# An antibody Fv interface with a HicA-family toxin

## The starting complex

The starting design is an antibody Fv whose heavy and light chains together sit over an edge of the target, a bacterial addiction module toxin of the HicA family.

Target sequence: MPKRLNAREIEAFLKKGGFVLVSQEGSHRKWMNRSTGRMVIVPMHQGKELPIGTMMSIIKGSGLSKDFFGL

Starting design: VH: QVQLQQSGAELVRPGTSVKMSCKAAGYTSTEFFMGWIKQRPGHGLEWIGDIYPEKGATNYNEKFKVKATLTADTSSVTAYMQLSSLTSEDSAIYYCTRWEPGGRVYWGQGTLVTVSA VL: DIVMTQSPSSLAMSVGQKVTLSCKSSQSLYHSGIKKNSLAWYQQKPGQSPKMLVYFASNRASGVPDRFIGSGSGTDFTLTISSVQAEDLADYFCQQSFSSTLTFGAGTKLELK

Structure prediction before any mutation:
Amino acid sequence: MPKRLNAREIEAFLKKGGFVLVSQEGSHRKWMNRSTGRMVIVPMHQGKELPIGTMMSIIKGSGLSKDFFGL
Amino acid sequence: QVQLQQSGAELVRPGTSVKMSCKAAGYTSTEFFMGWIKQRPGHGLEWIGDIYPEKGATNYNEKFKVKATLTADTSSVTAYMQLSSLTSEDSAIYYCTRWEPGGRVYWGQGTLVTVSA
Amino acid sequence: DIVMTQSPSSLAMSVGQKVTLSCKSSQSLYHSGIKKNSLAWYQQKPGQSPKMLVYFASNRASGVPDRFIGSGSGTDFTLTISSVQAEDLADYFCQQSFSSTLTFGAGTKLELK
């Protein structure tokens, strides 16, 4: 089965990759990288894996590689 | 063009608190990160944390999360750092910084804090 | 935390000599999506705040003389001063911003003979 991450796991990797949380609107959390200026939004659905399209969109928007996330 | 104006030097007693400021002169936007860095002789430069003033979101170095409290006033575009329970280990120069998109960083002139019995 | 290791700790040079300063990180600082390394070099003269010389490992900051040359990728970075000038007496620090926890090297002190 293709590996998928939940929102907490994604955010842990984003933090290791230089992203910081800057705001939250409802279940959507905005993360920004100070040096690169990249921004991603993580939908928080407690305990659930992200849909694969959403997960890959966050990874692409982050500018970090799939292997950085253990994928 | 980028000017960070920090508050003046502080001479304080152990066990007290101090609050310093950093005004982002010439800025009207609060959608940028402001950070704080500690410098002591022999200990180099240590990042304390940063704040995104628009929403007040903070990110702390774990080492400093009990020692330091970061706040901001969006109307004056001013960041604040409060240091609590001061000891001699807190005697240092404290710099504020501002991140530009694209990786550039600007530094204030520093605030000297001297903790003396 | 990402450990930043600088070498040498100090050196003394004559005006006009080439200087190479080393900075090594405990993990890669490379962002493959933007093809850049989150590594900066700072100069700090006595009694002054640090001044950024280089960002993204090799981009010279505005107003910095072209004798300051940043290079390297991944975990190994250098700052080269192609012909040292008297005003280059300072401490030089590298700093990573790859992680949300920022860390600095211990610095290299450059002294002039």

Numbering runs sequentially along each chain, without an antibody scheme. Binder residues are always marked heavy or light, and all others belong to the target. The structures and the changes in binding described here are computational predictions, with no measurement to confirm them.

Heavy Phe33 and heavy Tyr52 cover a hydrophobic strand surface that includes target Val22 and Met32. On the adjoining loop, Arg34 forms a salt bridge with heavy Asp50 and lies against heavy Trp99 and light Leu102. CDR-L1 reaches Thr36, Arg38 and Gly63, while CDR-L3 meets Lys15 and Gly18 and places light Phe98 against Leu64 and Phe68. Each trial mutates the best design so far, called the baseline, and is compared with it.

## The hydrophobic patches and light-chain loops

Trial 1 changes heavy phenylalanine 33 to arginine and light serine 32 to glycine, and is predicted to bind much worse. The heavy-chain ring had covered Val20, Val22, Met32 and Arg34, whereas light Ser32 only grazed the target. No reliable pose emerges. A positive charge on a hydrophobic patch beside Arg34 is a plausible cause, although the mutations are not separated.

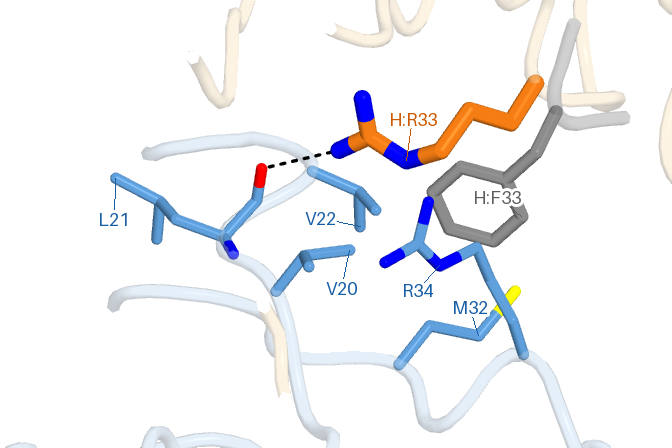
Heavy phenylalanine 33 to arginine near target Val20, Val22, Met32 and Arg34, with the old side chain gray, the new one orange and target residues blue. Only one of the repeated predictions is pictured each time, with dashes for its possible hydrogen bonds; only those that persist from model to model count as bonds in the text.

In trial 2, light serine 99 to aspartate leaves predicted binding essentially unchanged. The serine's backbone hydrogen bond to Arg34 gives way to marginal contact with Lys15, Lys16, Gly18 and Arg34. The acid has basic neighbours but forms no salt bridge, and is not adopted.

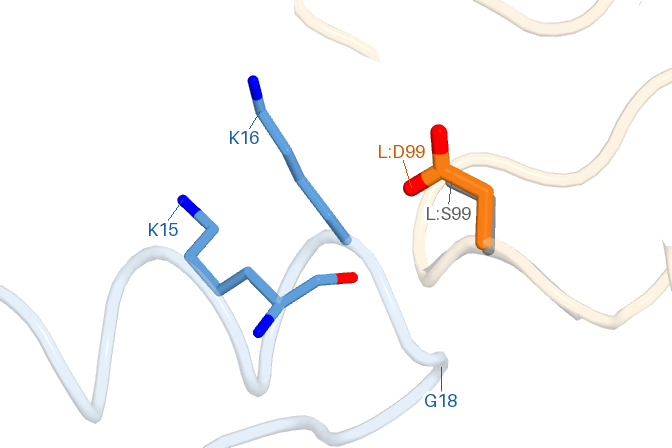
Light serine 99 to aspartate, with target Lys15, Lys16 and Gly18.

Trial 3 combines heavy glycine 102 to proline, light histidine 31 to asparagine and light serine 100 to alanine, and is inferior by the score. The pose shifts, and light Asn31 loses the histidine's contact with Thr36. Light Ala100 keeps a backbone bond to Arg34 but gives up Lys15 and Gly18, and heavy Pro102 finds no stable partner. New contacts with Thr36, Gly37 and Met39 evidently do not compensate.

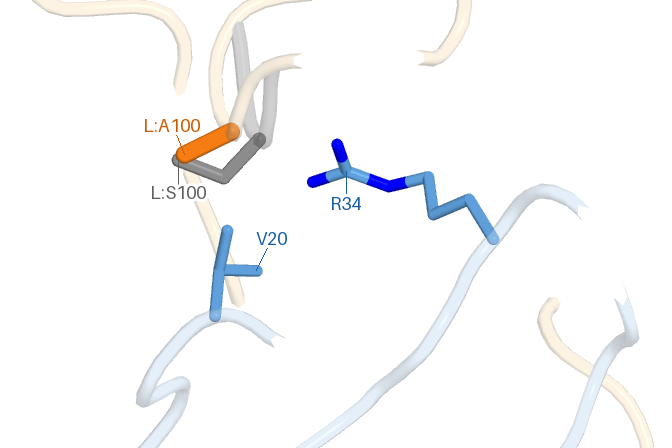
Light serine 100 to alanine near target Val20 and Arg34, with the old binder superposed on the new pose.

For trial 4, light serine 32 to isoleucine, light phenylalanine 98 to valine and light leucine 102 to isoleucine greatly reduce predicted binding. The complex cannot be modelled with confidence. Valine may be too short to replace the ring against Leu64 and Phe68, though the altered branching at light position 102, beside Arg34, could also matter.

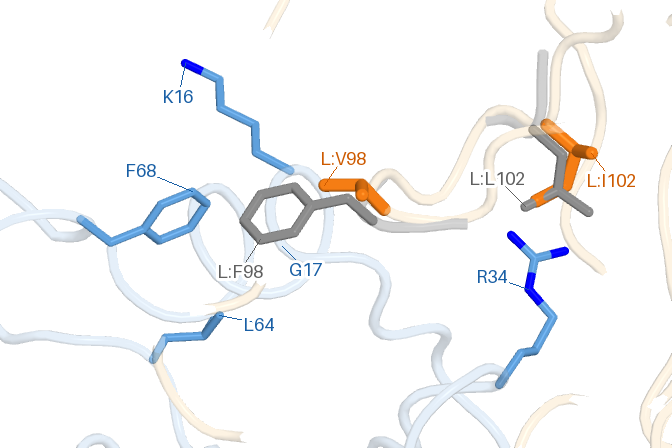
Light phenylalanine 98 to valine and light leucine 102 to isoleucine, with target Arg34, Leu64 and Phe68.

Trial 5 brings together heavy phenylalanine 33 to glycine, light glycine 33 to leucine and light serine 100 to alanine, and is predicted to be very harmful. It removes the ring over the strand surface, adds bulk where the light-chain backbone bonds to Gly63, and deletes a hydroxyl beside Lys15. Without a dependable pose, the loss cannot be apportioned.

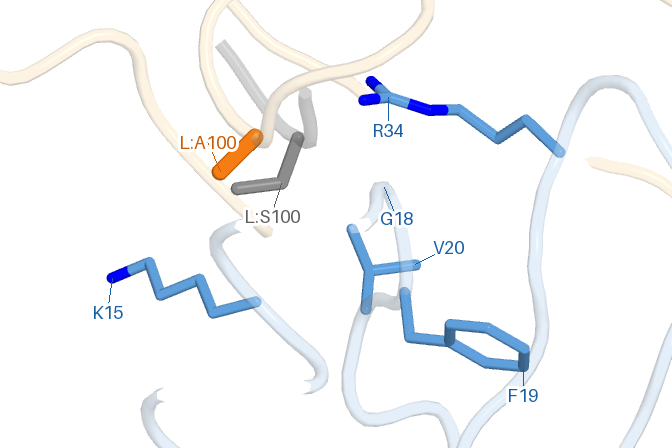
Light serine 100 to alanine near target Lys15, Gly18 and Arg34, with the variant superposed on the earlier design's pose.

Light histidine 31 to asparagine, alone in trial 6, is far inferior by the score. The histidine had rested on Thr36, and the variant has no convincing pose, suggesting that asparagine is too short for this site. The contacts do not explain why the same mutation costs less in the combination of trial 3.

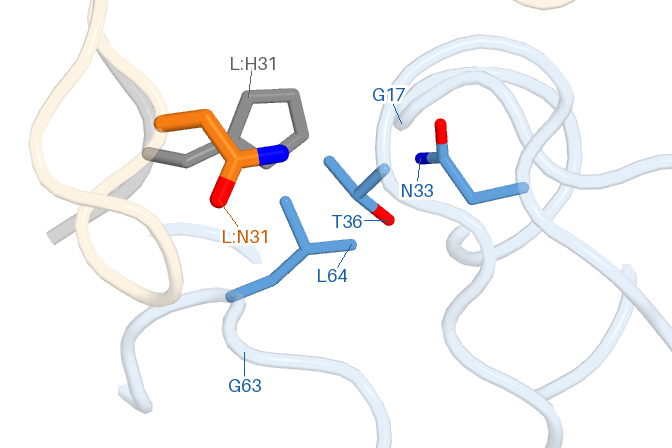
Light histidine 31 to asparagine, with target Asn33, Thr36, Gly63 and Leu64.

## Around the Ser35 and Thr36 loop

Trial 7 changes heavy lysine 55 to leucine and heavy glycine 103 to asparagine, and is predicted to bind worse. The leucine adds Val22 to the lysine's contact with Ser23. The asparagine replaces a main-chain bond to Ser35 with one from its side chain, while light Ser99 loses its bond to Arg34. A side chain at heavy position 103 may disturb the loop's seating, but this is not isolated.

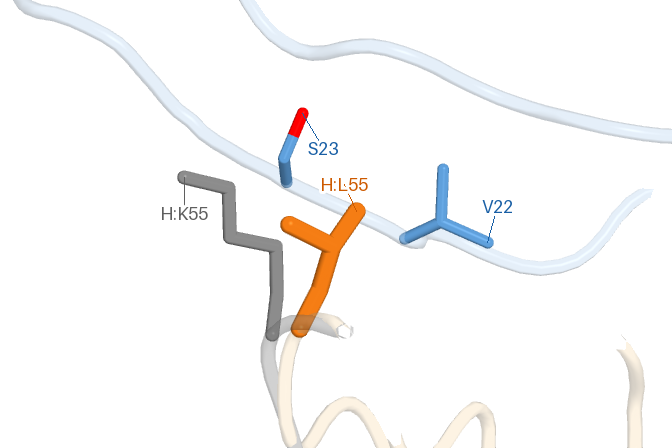
Heavy lysine 55 to leucine, with target Val22 and Ser23.

Predicted binding is also reduced in trial 8, by light serine 38 to alanine. Both residues only brush Ser35, and the one contact lost is between light Ser100 and Gly18. Shrinking the side chain may loosen the local fit, though the contacts offer little explanation.

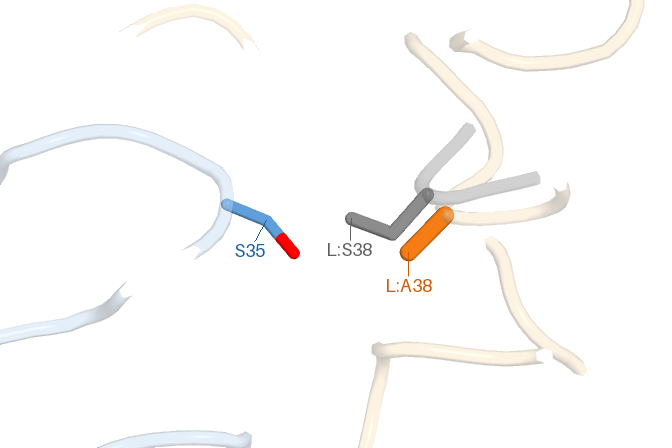
Light serine 38 to alanine, with target Ser35.

Trial 9 changes light histidine 31 to phenylalanine, light serine 32 to tyrosine and light isoleucine 34 to glutamate, and predicted binding is greatly improved. Light Phe31 extends beyond Thr36 to Asn33 and Leu64. Light Tyr32 lies against Ser65 and forms a main-chain bond with Gly63. Light Glu34 retains the isoleucine's contacts with Thr36 and Arg38 while adding a salt bridge to the arginine. Broader coverage and charge pairing probably both contribute, although heavy Trp99 leaves Ser35. All three mutations enter the baseline.

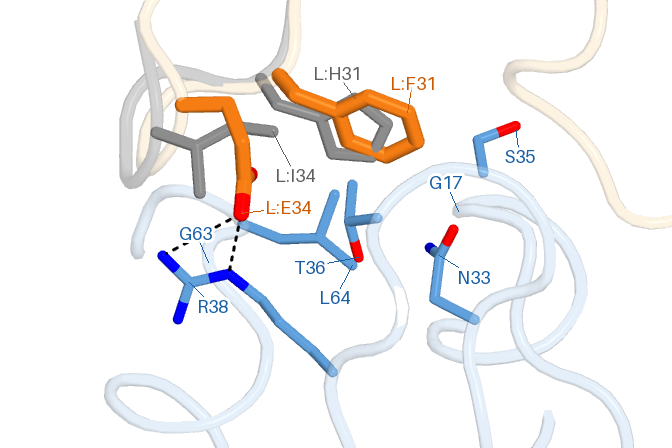
Light histidine 31 to phenylalanine and light isoleucine 34 to glutamate, with target Asn33, Thr36, Arg38 and Leu64.

## The basic residues and their surroundings

In trial 10, heavy tryptophan 99 to phenylalanine, light glutamate 34 to lysine and light phenylalanine 98 to tyrosine are together predicted to be very harmful. No trustworthy pose is found. The lysine would face Arg38 with a like charge, the smaller heavy-chain ring would offer Arg34 less surface, and the tyrosine brings a hydroxyl towards hydrophobic Leu64 and Phe68. Any of these could be responsible.

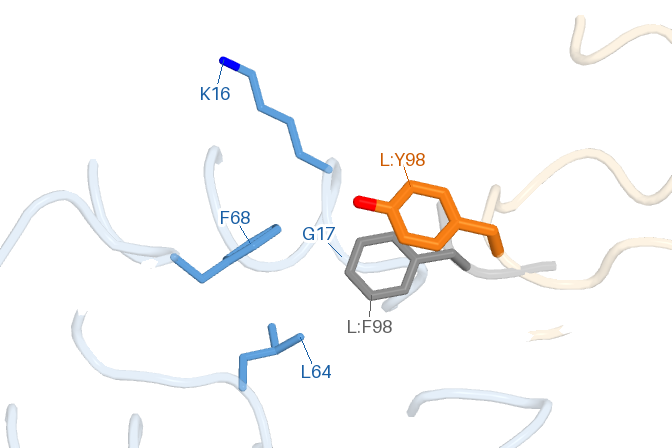
Light phenylalanine 98 to tyrosine, with target Gly17, Leu64 and Phe68.

Trial 11, comprising heavy tryptophan 99 to glutamate, light serine 99 to leucine and light leucine 102 to tryptophan, is predicted to bind much worse. Heavy Glu99 gains a salt bridge with Arg34, light Trp102 keeps contact with it, and light Leu99 trades a backbone bond to it for contact with Lys16. However, heavy Asp50 no longer packs against Arg34, and main-chain bonds to Ser35 and Gly63 disappear. The added charge pair apparently cannot offset the disturbed fit.

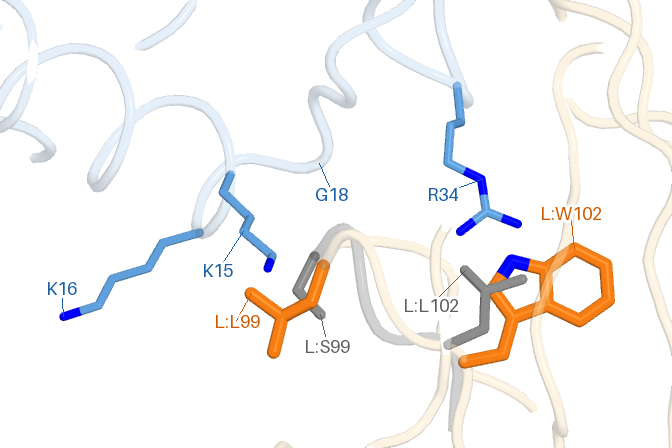
Light serine 99 to leucine and light leucine 102 to tryptophan, with target Lys16 and Arg34.

Trial 12 pairs heavy proline 53 to isoleucine with light serine 99 to aspartate, and is superior by the score. Light Asp99 exchanges the backbone bond to Arg34 for a salt bridge with Lys16, while neither residue at heavy position 53 has a lasting target contact. Because the aspartate alone was neutral in trial 2, the gain may depend on the remodelled CDR-L1 or on an indirect effect of the isoleucine. Both mutations are carried forward.

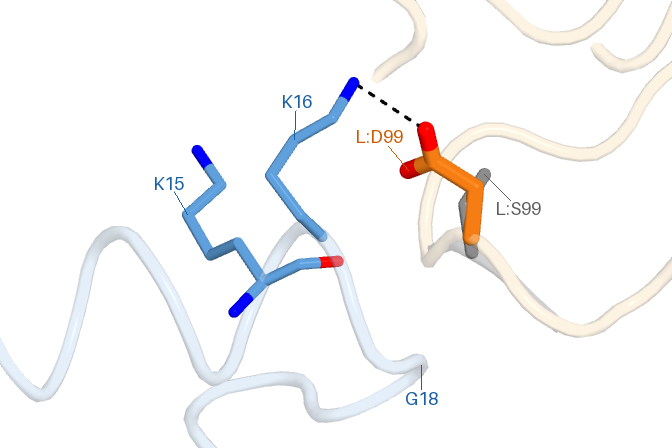
Light serine 99 to aspartate, with target Lys15, Lys16 and Gly18.

Predicted binding is reduced in trial 13, which changes heavy phenylalanine 33 to tyrosine, light serine 38 to alanine and light phenylalanine 56 to tyrosine. Heavy Tyr33 bonds to the backbone of Val20 but loses Val22, and light Tyr56 replaces packing on Ser35 with a bond to its backbone. The alanine removes a hydrogen bond that light Ser38 makes to Ser35 in this baseline. Since it was already unfavourable alone, the tyrosines need not be the cause.

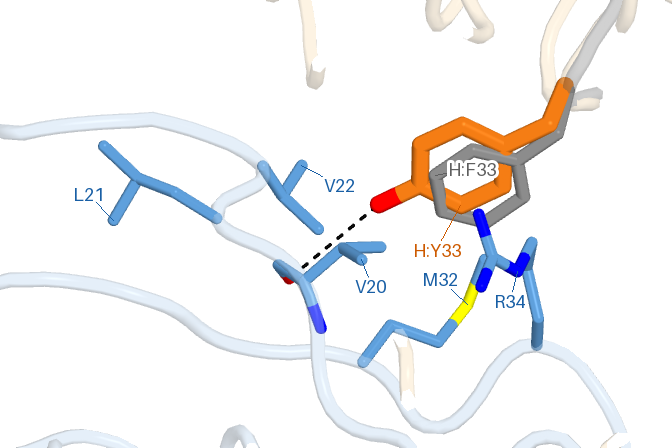
Heavy phenylalanine 33 to tyrosine, with target Val20, Val22, Met32 and Arg34.

Heavy aspartate 50 to glutamine, in trial 14, is predicted to be harmful. The amide still touches Arg34 and hydrogen-bonds to it, but the salt bridge is gone, and light-chain contacts with Ser35 and Lys16 also lapse. This single mutation suggests that Arg34 prefers a charged partner at this position.

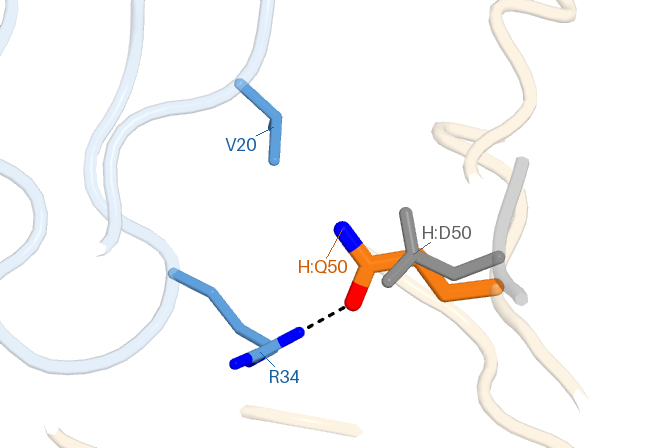
Heavy aspartate 50 to glutamine, with target Val20 and Arg34.

## CDR-L1 and the neighbouring loops

Trial 15 changes light serine 38 to leucine and is predicted to bind better. The leucine gives up the hydrogen bond to Ser35 and only skims Ser35 and Thr36, while light Phe56 and the backbone of light Ser97 lose contacts with Ser35. Light Phe31, however, gains Arg38 and Gly63. Given the loss with alanine, the benefit may come from bulk that supports CDR-L1. The leucine joins the baseline.

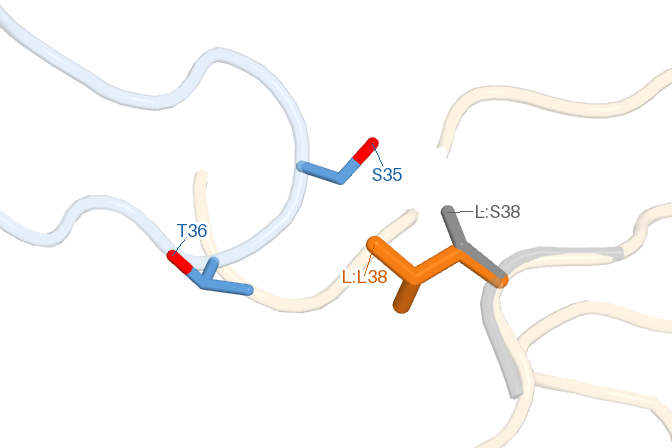
Light serine 38 to leucine, with target Ser35 and Thr36.

Trial 16 combines heavy glycine 103 to leucine, light tyrosine 32 to valine and light phenylalanine 98 to leucine, and is far inferior by the score. Heavy Leu103 touches Ser35 without the glycine's main-chain bond, and light Val32 scarcely reaches Ser65. Light Leu98 keeps the backbone bond to Gly18 but loses Leu64 and Phe68. The contact surface thins in several places, so no one mutation can be blamed.

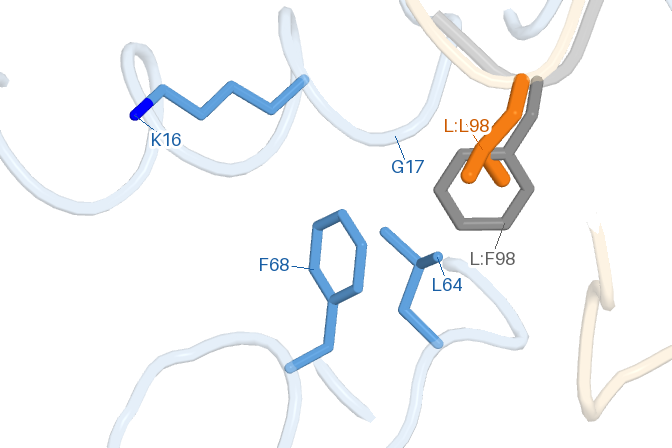
Light phenylalanine 98 to leucine, with target Gly17, Leu64 and Phe68.

In trial 17, light phenylalanine 31 to glutamine is predicted to be harmless, though no improvement, and the baseline stands. The glutamine retains Thr36 and Gly63, loses Arg38 and Leu64, and hydrogen-bonds to the backbone of Ser62. Reach may therefore matter more than aromaticity here, consistent with the loss seen for the shorter asparagine in the starting design.

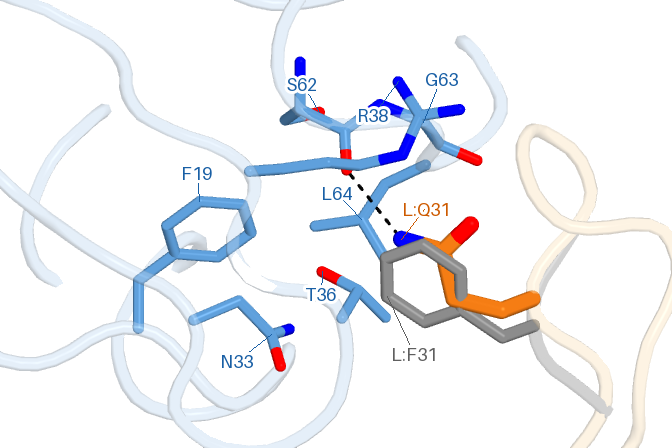
Light phenylalanine 31 to glutamine, with target Thr36, Arg38, Ser62, Gly63 and Leu64.

With heavy asparagine 59 to arginine and light tyrosine 32 to methionine, trial 18 is predicted to bind much worse. The arginine keeps Val20 and adds bonds to the backbone of Lys15 and Phe19, and the methionine still meets Ser65. Elsewhere, light Phe98 loses its main-chain bond to Gly18 and heavy Gly102 its bond to Ser35. The long cation may displace CDR-L3, although the methionine's effect is not separated.

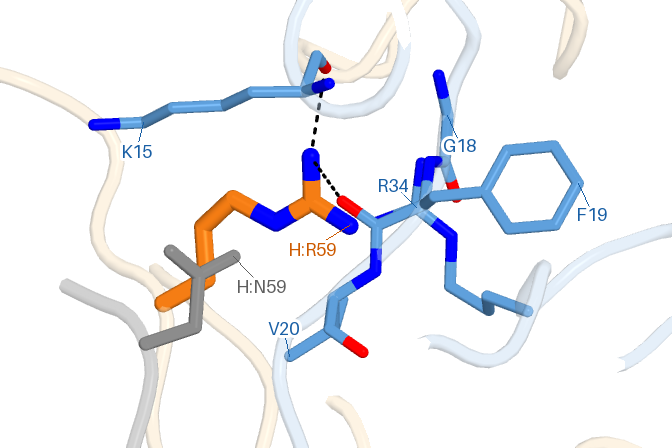
Heavy asparagine 59 to arginine, with target Lys15, Phe19, Val20 and Arg34.

## What the target asks of a binder

The best design overall comes from trial 15. It carries heavy Ile53 and light Phe31, Tyr32, Glu34, Leu38 and Asp99, has a confidently modelled interface, and is predicted to bind far better than the starting design.

Final design: VH: QVQLQQSGAELVRPGTSVKMSCKAAGYTSTEFFMGWIKQRPGHGLEWIGDIYIEKGATNYNEKFKVKATLTADTSSVTAYMQLSSLTSEDSAIYYCTRWEPGGRVYWGQGTLVTVSA VL: DIVMTQSPSSLAMSVGQKVTLSCKSSQSLYFYGEKKNLLAWYQQKPGQSPKMLVYFASNRASGVPDRFIGSGSGTDFTLTISSVQAEDLADYFCQQSFDSTLTFGAGTKLELK

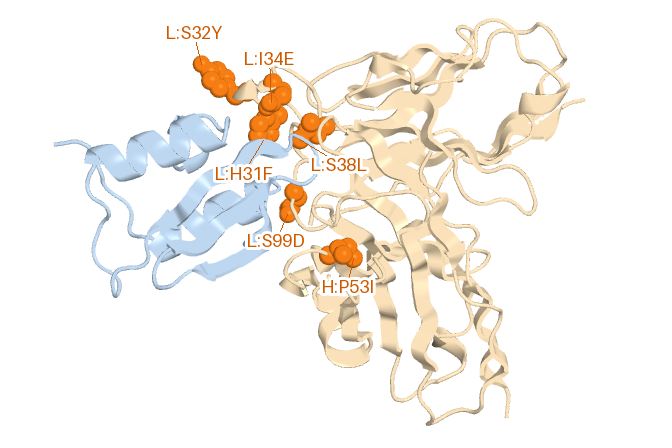
The whole final complex, with the target pale blue, the binder pale orange and side chains that differ from the start shown as orange spheres.

The predictions favour acidic partners for the target's basic residues: heavy Asp50 for Arg34, light Glu34 for Arg38 and light Asp99 for Lys16. The first is best supported, since the others gave gains only in combinations. The favoured designs also keep aromatic cover, with heavy Phe33 and heavy Tyr52 on the Val22 and Met32 surface, heavy Trp99 beside Arg34, and light Phe98 on Leu64 and Phe68. In CDR-L1, the predictions prefer a side chain with reach at light position 31, either phenylalanine or glutamine, and leucine over serine or alanine at light position 38, with light Tyr32 resting on Ser65.

The same predictions argue against shortening light position 31 to asparagine or neutralising heavy Asp50. More tentatively, because the evidence comes from combined mutations, they disfavour adding positive charge near Arg34 or Arg38, shrinking the aromatic side chains, removing the hydroxyl of light Ser100, and enlarging heavy Gly103 or light Gly33, whose backbones bond to Ser35 and Gly63. A new hydrogen bond or salt bridge appears to be worth having only when the surrounding fit is preserved.